Biochemist: A tryptophan, the only one in the target, sits in a helix at the site we are discussing. The target is a Xenorhabdus contractile injection system protein of the VgrG/Pvc8 family, possibly a single domain of it, and the binder is a nanobody.

Target: MFTLITENLPEQTFAVVDFSLNEPLSSPFRLEATLTCKTPEIDFADVLDKNVAFAVHRNGQVERQITGMVTHFSLQSTGRHRSHYHITIQPPLWRASPDSG

Starting binder: EVQLVESGGGLVQAGGFLRLSCELRGSSFRFYYMAWFRQAPGKEREFVAGMLGLTSYAEFVKGRFTISRDNAKSTVYLQMSSLKPEDTAIYFCARLASSIFDSSSESSYYWGRGTQVTVSS

Co-folded model of the target and the binder:
């Protein structure tokens, strides 16, 4: 079970189809995901450059969580009832300092 | 500095209820997994409930507790009902400490100091 939490959209706006996480030990992470959405008209301004959280749930508990910022968001395809989007999530600059409150 | 401040613990009779609160100060709240853990004397700290969009509960909760959050107040709650003596423990609030959490590696949380819950028969 996957969750994607965005700043400006309802929590259930997107369902995650698949994802790929690149998290080298010495480099910033990069998460790529394919999303599906019943709503055909997502305003890109509600997603691009916004904070986001991505979580993988297993057996009722969080197995993995990524908190970051959306650096890319694009429409991949539009079907009769669902649209598919691609999203890239990377660390926000403000999180580079753990004491910035 | 990140600080977690729990409140709402106390002494209550079996079958009673309590509402625990945990305010996060000095950091982002909305986009982080928040959880409650507890530790009874002589036992290891154990997961109670957690939340980021979806909610998760340990099996022993069996519908008696409800986790919720108020993003405007940077506060997570644990509403506890039908309390039993075995629920007696120190309850800790926790937020994931890093942008990445993987259960296959050592967990990294910011921890509160805990609040005591004592349930008497």
């Amino acid at each position: 079970m996957f969750t994607l939490i965005t700043e400006n959209l309802p929590e259930q706006t997107f369902a995650v189809v698949d994802f790929s996480l690149n998290e080298p030990l010495s480099s910033p992470f990069r998460l790529e995901a394919t999303l599906t959405c019943k709503t055909p008209e997502i305003d890109f301004a509600d997603v691009l450059d916004k904070n986001v959280a991505f979580a993988v749930h297993r057996n009722g508990q969080v197995e993995r969580q990524i908190t970051g910022m959306v650096t890319h968001f694009s429409l991949q395809s539009t079907g009769r009832h669902r649209s598919h989007y691609h999203i890239t999530i990377q660390p926000p600059l403000w999180r580079a300092s753990p004491d910035s409150g | 500095e990140v600080q977690l401040v729990e409140s709402g613990g106390g002494l209550v009779q079996a079958g009673g209820f309590l509402r625990l609160s945990c305010e996060l100060r000095g950091s982002s709240f909305r986009f982080y997994y928040m959880a409650w853990f507890r530790q009874a004397p002589g036992k290891e700290r154990e997961f109670v409930a957690g939340m980021l969009g979806l909610t998760s509960y340990a099996e022993f909760v069996k519908g008696r507790f409800t986790i919720s959050r108020d993003n405007a107040k940077s506060t997570v709650y644990l509403q506890m009902s039908s309390l039993k003596p075995e629920d007696t423990a120190i309850y800790f609030c926790a937020r994931l400490a890093s942008s990445i959490f993987d259960s296959s590696s050592e967990s990294s949380y910011y921890w509160g100091r805990g609040t005591q819950v004592t349930v008497s028969s």

How do the two meet?

Structural biologist: Target and binder are modelled together, so every structure and binding outcome is a prediction rather than a measurement. The starting binder has no reliable placement, so its contacts are unknown. Numbering runs sequentially along each chain, without an antibody scheme.

Biochemist: What comes of S28V+S99I, in the binder's CDR1 and CDR3 loops?

Structural biologist: Neither serine has a known partner, and the design ranks lower than the start. Both swaps replace a small polar side chain with a branched hydrophobic one, but no dependable contacts emerge to explain the loss.

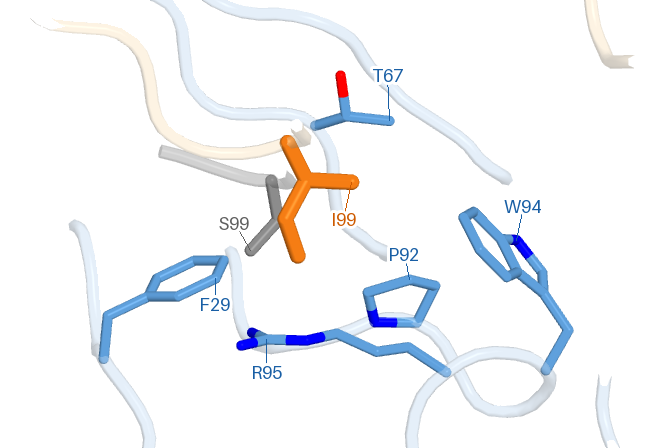
S99I near target Phe29, Pro92 and Trp94, with the old side chain gray, the new one orange and target residues blue. The close-ups each come from a single predicted structure, whose polar contacts are dashed; the text follows the consensus of the predictions, so the two can differ.

Biochemist: And G53A+T55P+F101L+D102Y, across CDR2 and CDR3?

Structural biologist: Predicted affinity is lower. Alanine and proline restrict the CDR2 backbone, while CDR3 loses a charge and has its ring moved along by one position. With the placement uncertain, I can't blame any one swap.

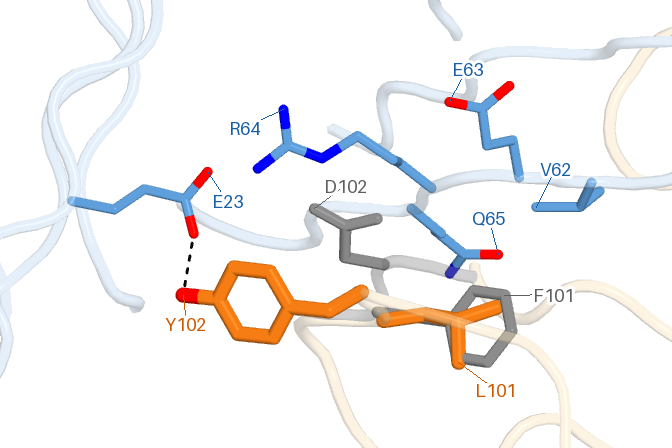
F101L+D102Y with target Glu23, Val62, Arg64 and Gln65.

Biochemist: How does G53A+L96A+S99G+F101Y compare?

Structural biologist: It ranks about level with the start, which remains the running best. CDR2 gains a methyl group, two CDR3 residues shrink and a ring acquires a hydroxyl, all without settling the binder on the target.

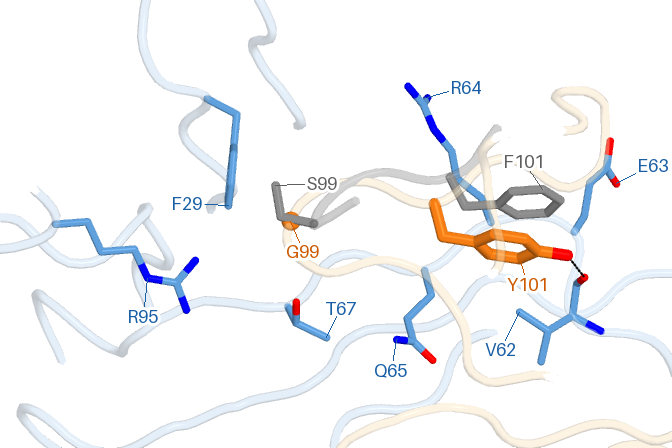
S99G+F101Y with target Phe29, Gln65 and Thr67.

Biochemist: What about L52S+D102V?

Structural biologist: It is predicted to bind worse. CDR2 gives up a hydrophobic side chain while CDR3 gains one in place of an acid. Neither position has trustworthy contacts before or after.

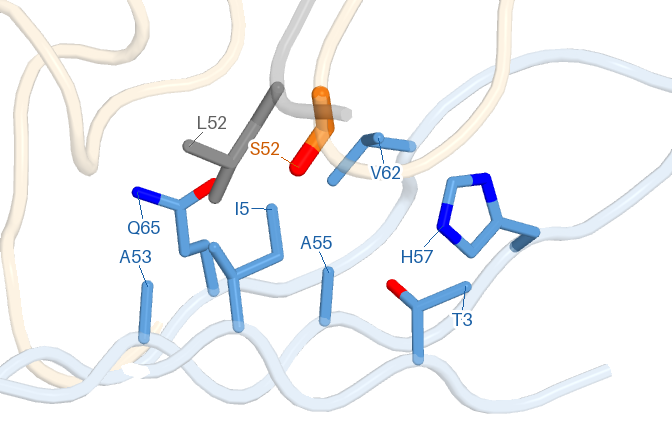
L52S with target Ile5, Ala53 and Gln65.

Biochemist: F31Y+L52F+Y110S alters all three loops. What happens?

Structural biologist: This ranks below the start. It adds a hydroxyl in CDR1 and a ring in CDR2, and removes a ring from CDR3. The complex is too uncertain to supply a reason.

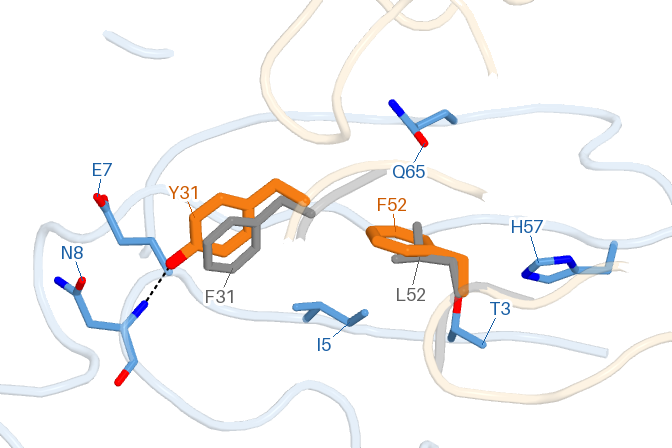
F31Y+L52F near target Ile5, Glu7 and Gln65, with the old binder laid onto the new pose.

Biochemist: And G26K+Y32L+G53D+I100Y?

Structural biologist: Predicted affinity is lower. Flexible glycines in CDR1 and CDR2 become charged, CDR1 loses a ring, and a branched CDR3 residue becomes aromatic. Their separate effects are unknown.

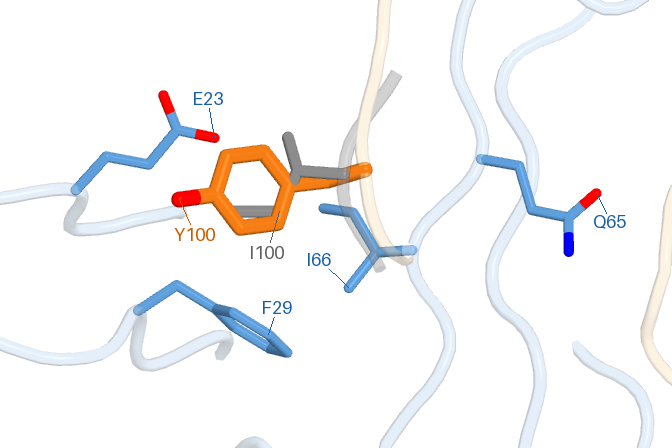
I100Y with target Glu23, Phe29 and Ile66.

Biochemist: What does R30L+Y32R+L52F+D102E do?

Structural biologist: The design ranks lower. It shifts CDR1's positive charge, enlarges a CDR2 side chain and lengthens a CDR3 acid, with no credible docking position to interpret.

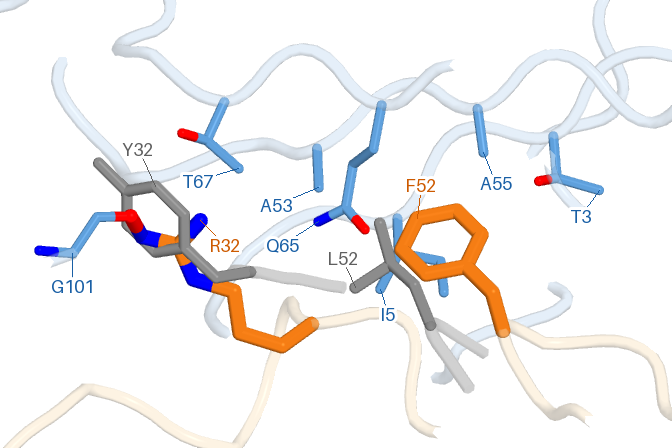
Y32R+L52F with target Ile5, Ala53, Gln65 and Thr67.

Biochemist: How about Y33P+L52F+L54I+L96D?

Structural biologist: It is predicted to bind worse. Proline constrains CDR1, two CDR2 leucines change shape and CDR3 gains a charge. All three designs with L52F rank lower, but each carries other swaps, so the phenylalanine is only a suspect.

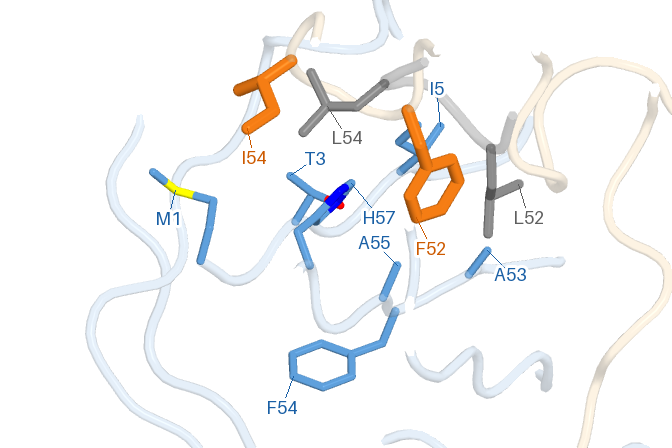
L52F+L54I with target Thr3, Ile5, Ala55 and His57.

Biochemist: And F31W+Y32D+Y33L+F101E?

Structural biologist: That falls below the start too. One CDR1 ring grows, while three aromatics across CDR1 and CDR3 give way to a leucine and two acids. I have no reliable contacts to account for it.

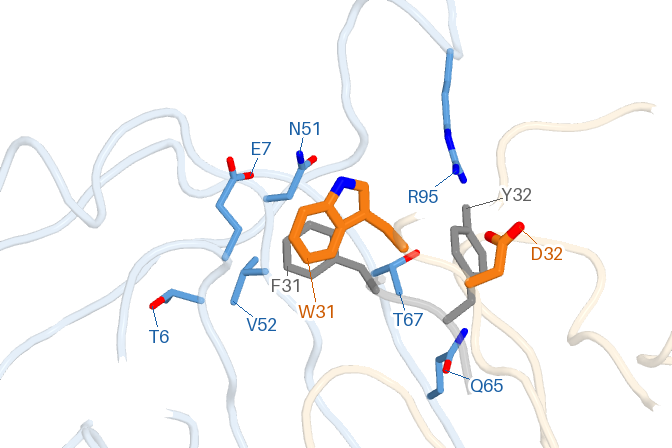
F31W+Y32D with target Glu7, Asn51 and Thr67.

Biochemist: What is the prediction for S28T+Y33L+S56I?

Structural biologist: Lower predicted affinity. Serines in CDR1 and CDR2 become branched residues and a CDR1 ring goes, but where the binder sits stays unresolved.

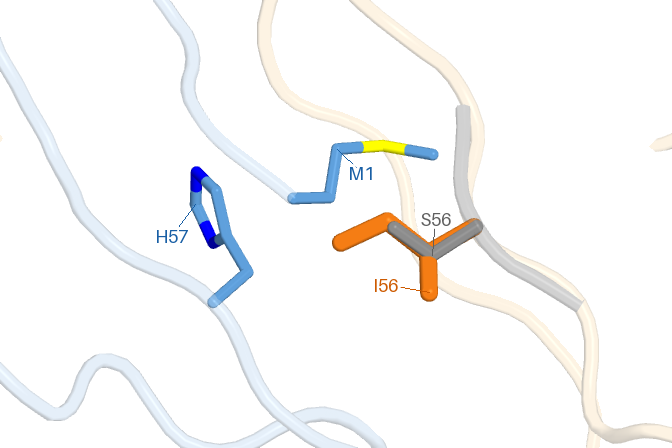
S56I near target Met1 and His57, with the old binder laid onto the new pose.

Biochemist: And F31R+S99F?

Structural biologist: It ranks lower. CDR1 trades a ring for a positive charge, and CDR3 takes a bulky ring in place of serine. The pair doesn't reveal which matters.

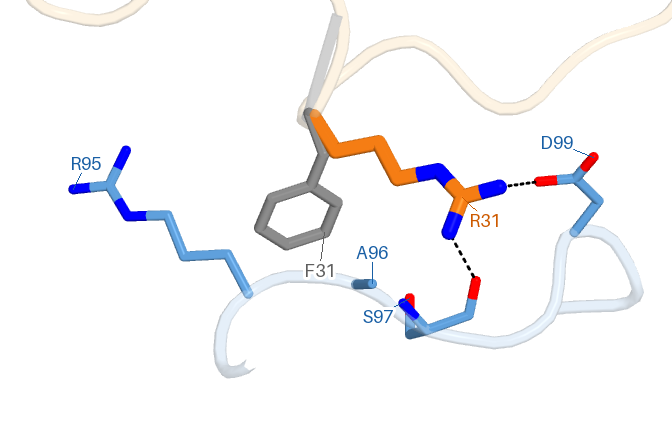
F31R near target Arg95, Ala96 and Asp99, with the old binder laid onto the new pose.

Biochemist: How does S56K+S99M+F101Y fare?

Structural biologist: It is predicted to bind worse, so the start is still the running best. A lysine in CDR2 and two larger side chains in CDR3 leave the placement just as unclear.

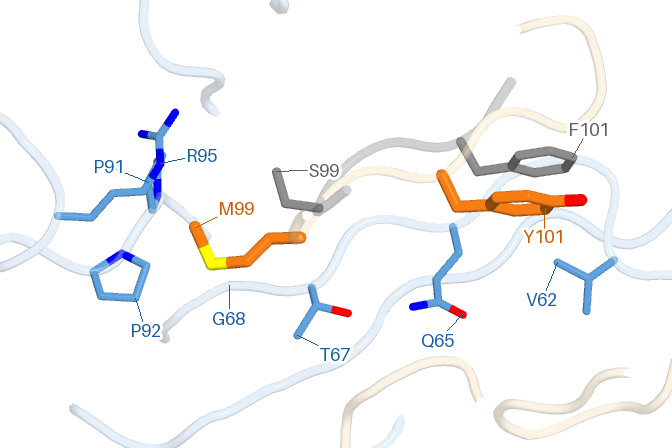
S99M+F101Y with target Gln65, Thr67 and Pro92.

Biochemist: What about G53I+L54Y+S99G?

Structural biologist: The old residues, two in CDR2 and one in CDR3, have no assignable contacts. This design ranks higher and becomes the running best, with all three swaps carried forward.

There is now a credible placement against the target's strands. Binder Ile53 rests on target Thr3, Ile5, Ala53, Phe54 and Ala55. Binder Tyr54 hydrogen-bonds to target Thr3 and lies against Ala55, His57 and Val62. Both also use their backbones to hydrogen-bond to target Gln65, while binder Gly99 bonds backbone to backbone with target Thr67.

Isoleucine plausibly covers a mostly nonpolar patch where small alanines leave room, and tyrosine offers both a packing face and a polar tip. Glycine may let CDR3 approach closely. No swap is isolated, though, and S99G also appears in the earlier level result, so it doesn't guarantee a gain.

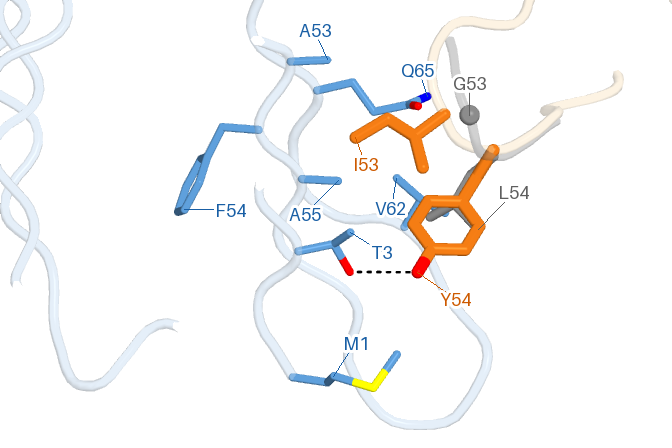
G53I+L54Y near target Thr3, Ala53, Ala55 and Gln65, with the old binder laid onto the new pose.

Biochemist: From there, what does Y32T+G99H do?

Structural biologist: Binder Tyr32 in CDR1 leans on target Thr67 and Pro92, and Gly99 has its backbone bond to that threonine. Predicted affinity is lower than for the running best, and the binder loses its defined position. Histidine may crowd the close backbone approach, although losing the tyrosine's packing could also contribute.

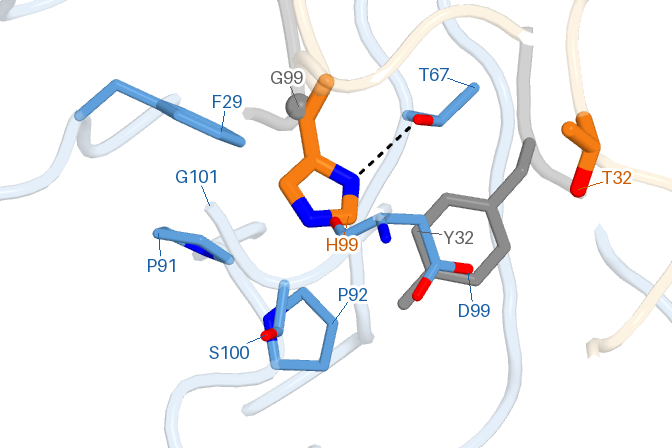
Y32T+G99H with target Phe29, Thr67 and Pro92.

Biochemist: And G26L+G99Q+I100V?

Structural biologist: Binder Gly26 in CDR1 has no lasting contact, Gly99 bonds to target Thr67, and Ile100 nestles among target Leu21, Glu23, Phe29 and Ile66. The design ranks lower, and its placement becomes uncertain. A side chain at 99 may again obstruct the backbone pairing, and valine would fill less of the largely hydrophobic patch beside it. Both are inferences from a combined change.

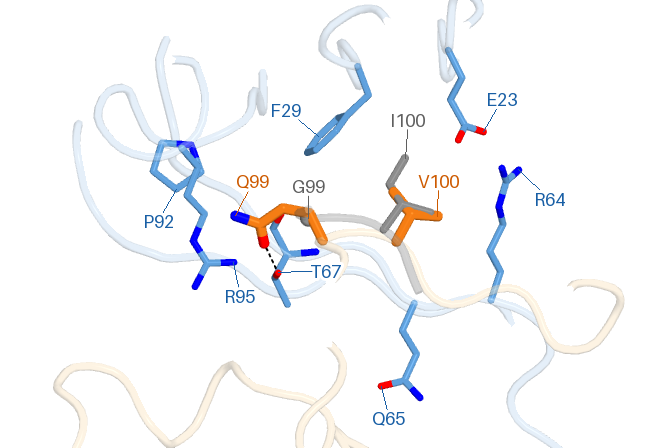
G99Q+I100V with target Glu23, Phe29 and Thr67.

Biochemist: What happens with Y33L+T55P?

Structural biologist: Binder Tyr33 in CDR1 only grazes target Gln65 and Thr67, and Thr55 in CDR2 has no consistent partner. The modelled interface improves greatly, and both swaps join the running best.

The new residues touch little: Leu33 brushes target Gln65, and Pro55 brushes target Val62. Elsewhere, binder Leu52 gains packing against target Thr67 and binder Phe101 against target Gln65, while binder Tyr32 loses its packing on Thr67.

The swaps' own contacts don't explain so large a gain. Perhaps the smaller leucine lets its neighbours settle, or proline steadies CDR2. Each also appears in earlier designs that rank lower, so the benefit may depend on their pairing or on the surrounding sequence.

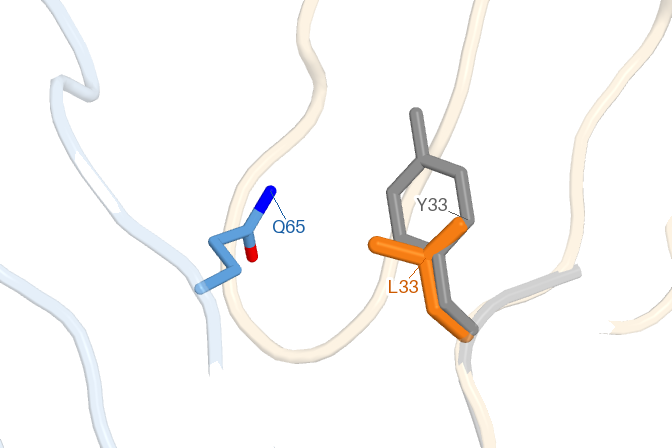
Y33L with target Gln65.

Biochemist: How does S56E+E106S+S108V+Y109E compare with that?

Structural biologist: Binder Ser56 in CDR2 just reaches target Gln65, and the three CDR3 residues make no stable contact. The design is predicted to bind better, and all four swaps pass into the running best.

Binder Glu56 lies against target Val62 and hydrogen-bonds to Gln65, while binder Glu109 skims target Arg95. Packing on target Pro92 passes from binder Tyr32 to Ser98. Glutamate's reach probably suits position 56, its methylenes meeting the valine and its carboxylate accepting a hydrogen bond. Charge attraction to the arginine might help too, but I can't divide the credit.

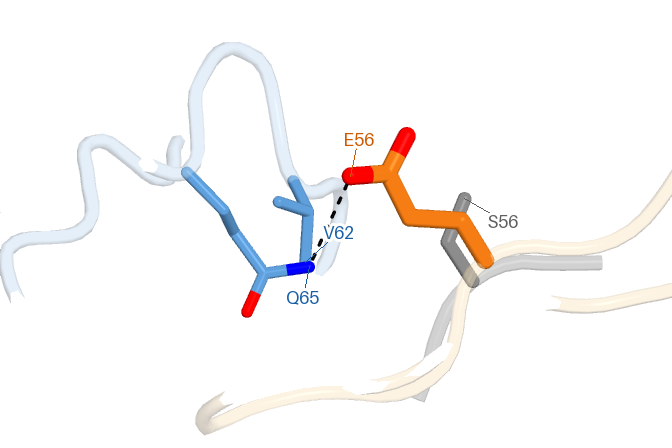
S56E with target Val62 and Gln65.

Biochemist: And S28T+D102N+S105A?

Structural biologist: Binder Ser28 in CDR1, like Asp102 and Ser105 in CDR3, has no persistent contact with the target. Predicted affinity is about unchanged, so these swaps aren't kept. The replacements find no steady partners either, which fits modest changes outside the contact surface.

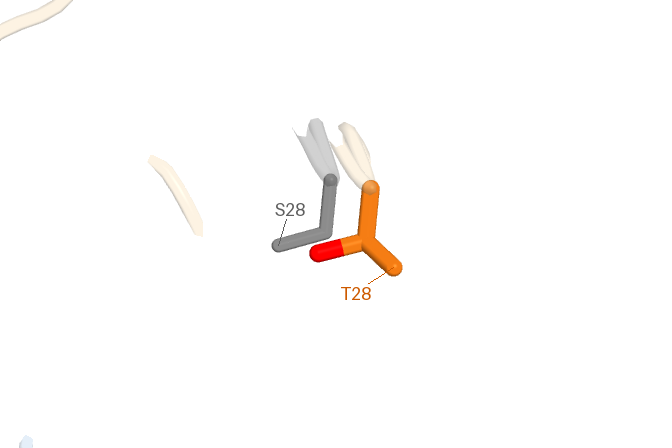
S28T, with no target residue near enough to be drawn.

Biochemist: What about L33R+L52R+I100P?

Structural biologist: Binder Leu33 by now has no regular contact, but Leu52 sits against target Ala53, Gln65, Ile66 and Thr67, and binder Ile100 against target Leu21, Glu23, Phe29 and Ile66. This design ranks far lower, and no reliable placement survives.

Arginine at 52 would bring a long, charged side chain into a spot suited to compact packing. Proline at 100 would remove isoleucine's reach and constrain the backbone between two residues that hydrogen-bond to the target. Either could be costly, and Arg33 may contribute as well.

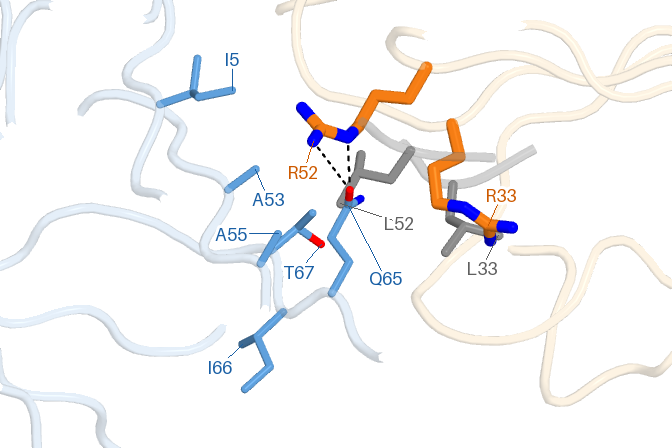
L33R+L52R with target Ala53, Gln65, Ile66 and Thr67.

Biochemist: Which design is best overall?

Structural biologist: The one carrying Y33L+G53I+L54Y+T55P+S56E+S99G+E106S+S108V+Y109E. It ranks far higher than the start, though confidence in its predicted interface is only moderate.

Its sequence: EVQLVESGGGLVQAGGFLRLSCELRGSSFRFYLMAWFRQAPGKEREFVAGMLIYPEYAEFVKGRFTISRDNAKSTVYLQMSSLKPEDTAIYFCARLASGIFDSSSSSVEYWGRGTQVTVSS

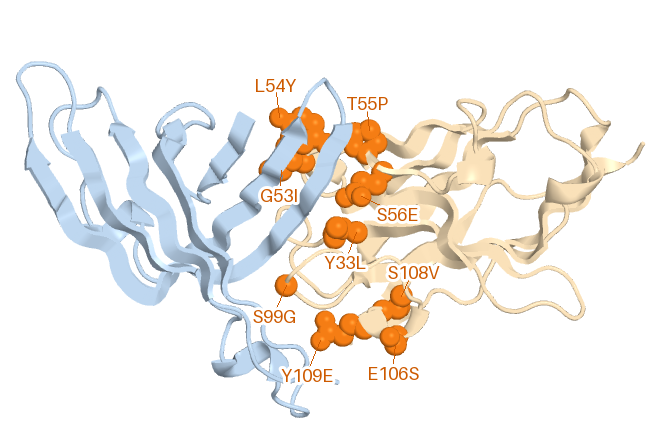
The whole final complex, with the target pale blue, the binder pale orange and side chains that differ from the start as orange spheres.

Biochemist: So what does this target want from a binder?

Structural biologist: The predictions favor hydrophobic packing across its strands, with hydrogen bonds to target Gln65 and Thr67. Its tryptophan, Trp94, isn't among the main contacts.

Binder CDR2 carries much of the interface, with aliphatic side chains at 52 and 53, a tyrosine at 54 that both packs and bonds, and a glutamate at 56 that reaches target Gln65. In CDR1, two unchanged residues contribute. Binder Arg30 forms a salt bridge with target Glu11 and bonds to the backbone of Glu7, while binder Phe31 covers target Ile5 to Glu7 and Asn51 to Ala53.

In CDR3, binder Ser98 meets target Pro92, and binder Gly99 and Phe101 pair with the backbones of target Thr67 and Gln65, respectively. Between them, Ile100 occupies the patch around target Phe29 and Ile66. Binder Leu33 and Pro55 are favored together in this setting, despite touching little.

The predictions argue against bulk at binder position 99, a long charged residue at 52, and a shorter side chain or proline at 100, though each warning comes from swaps made in combination.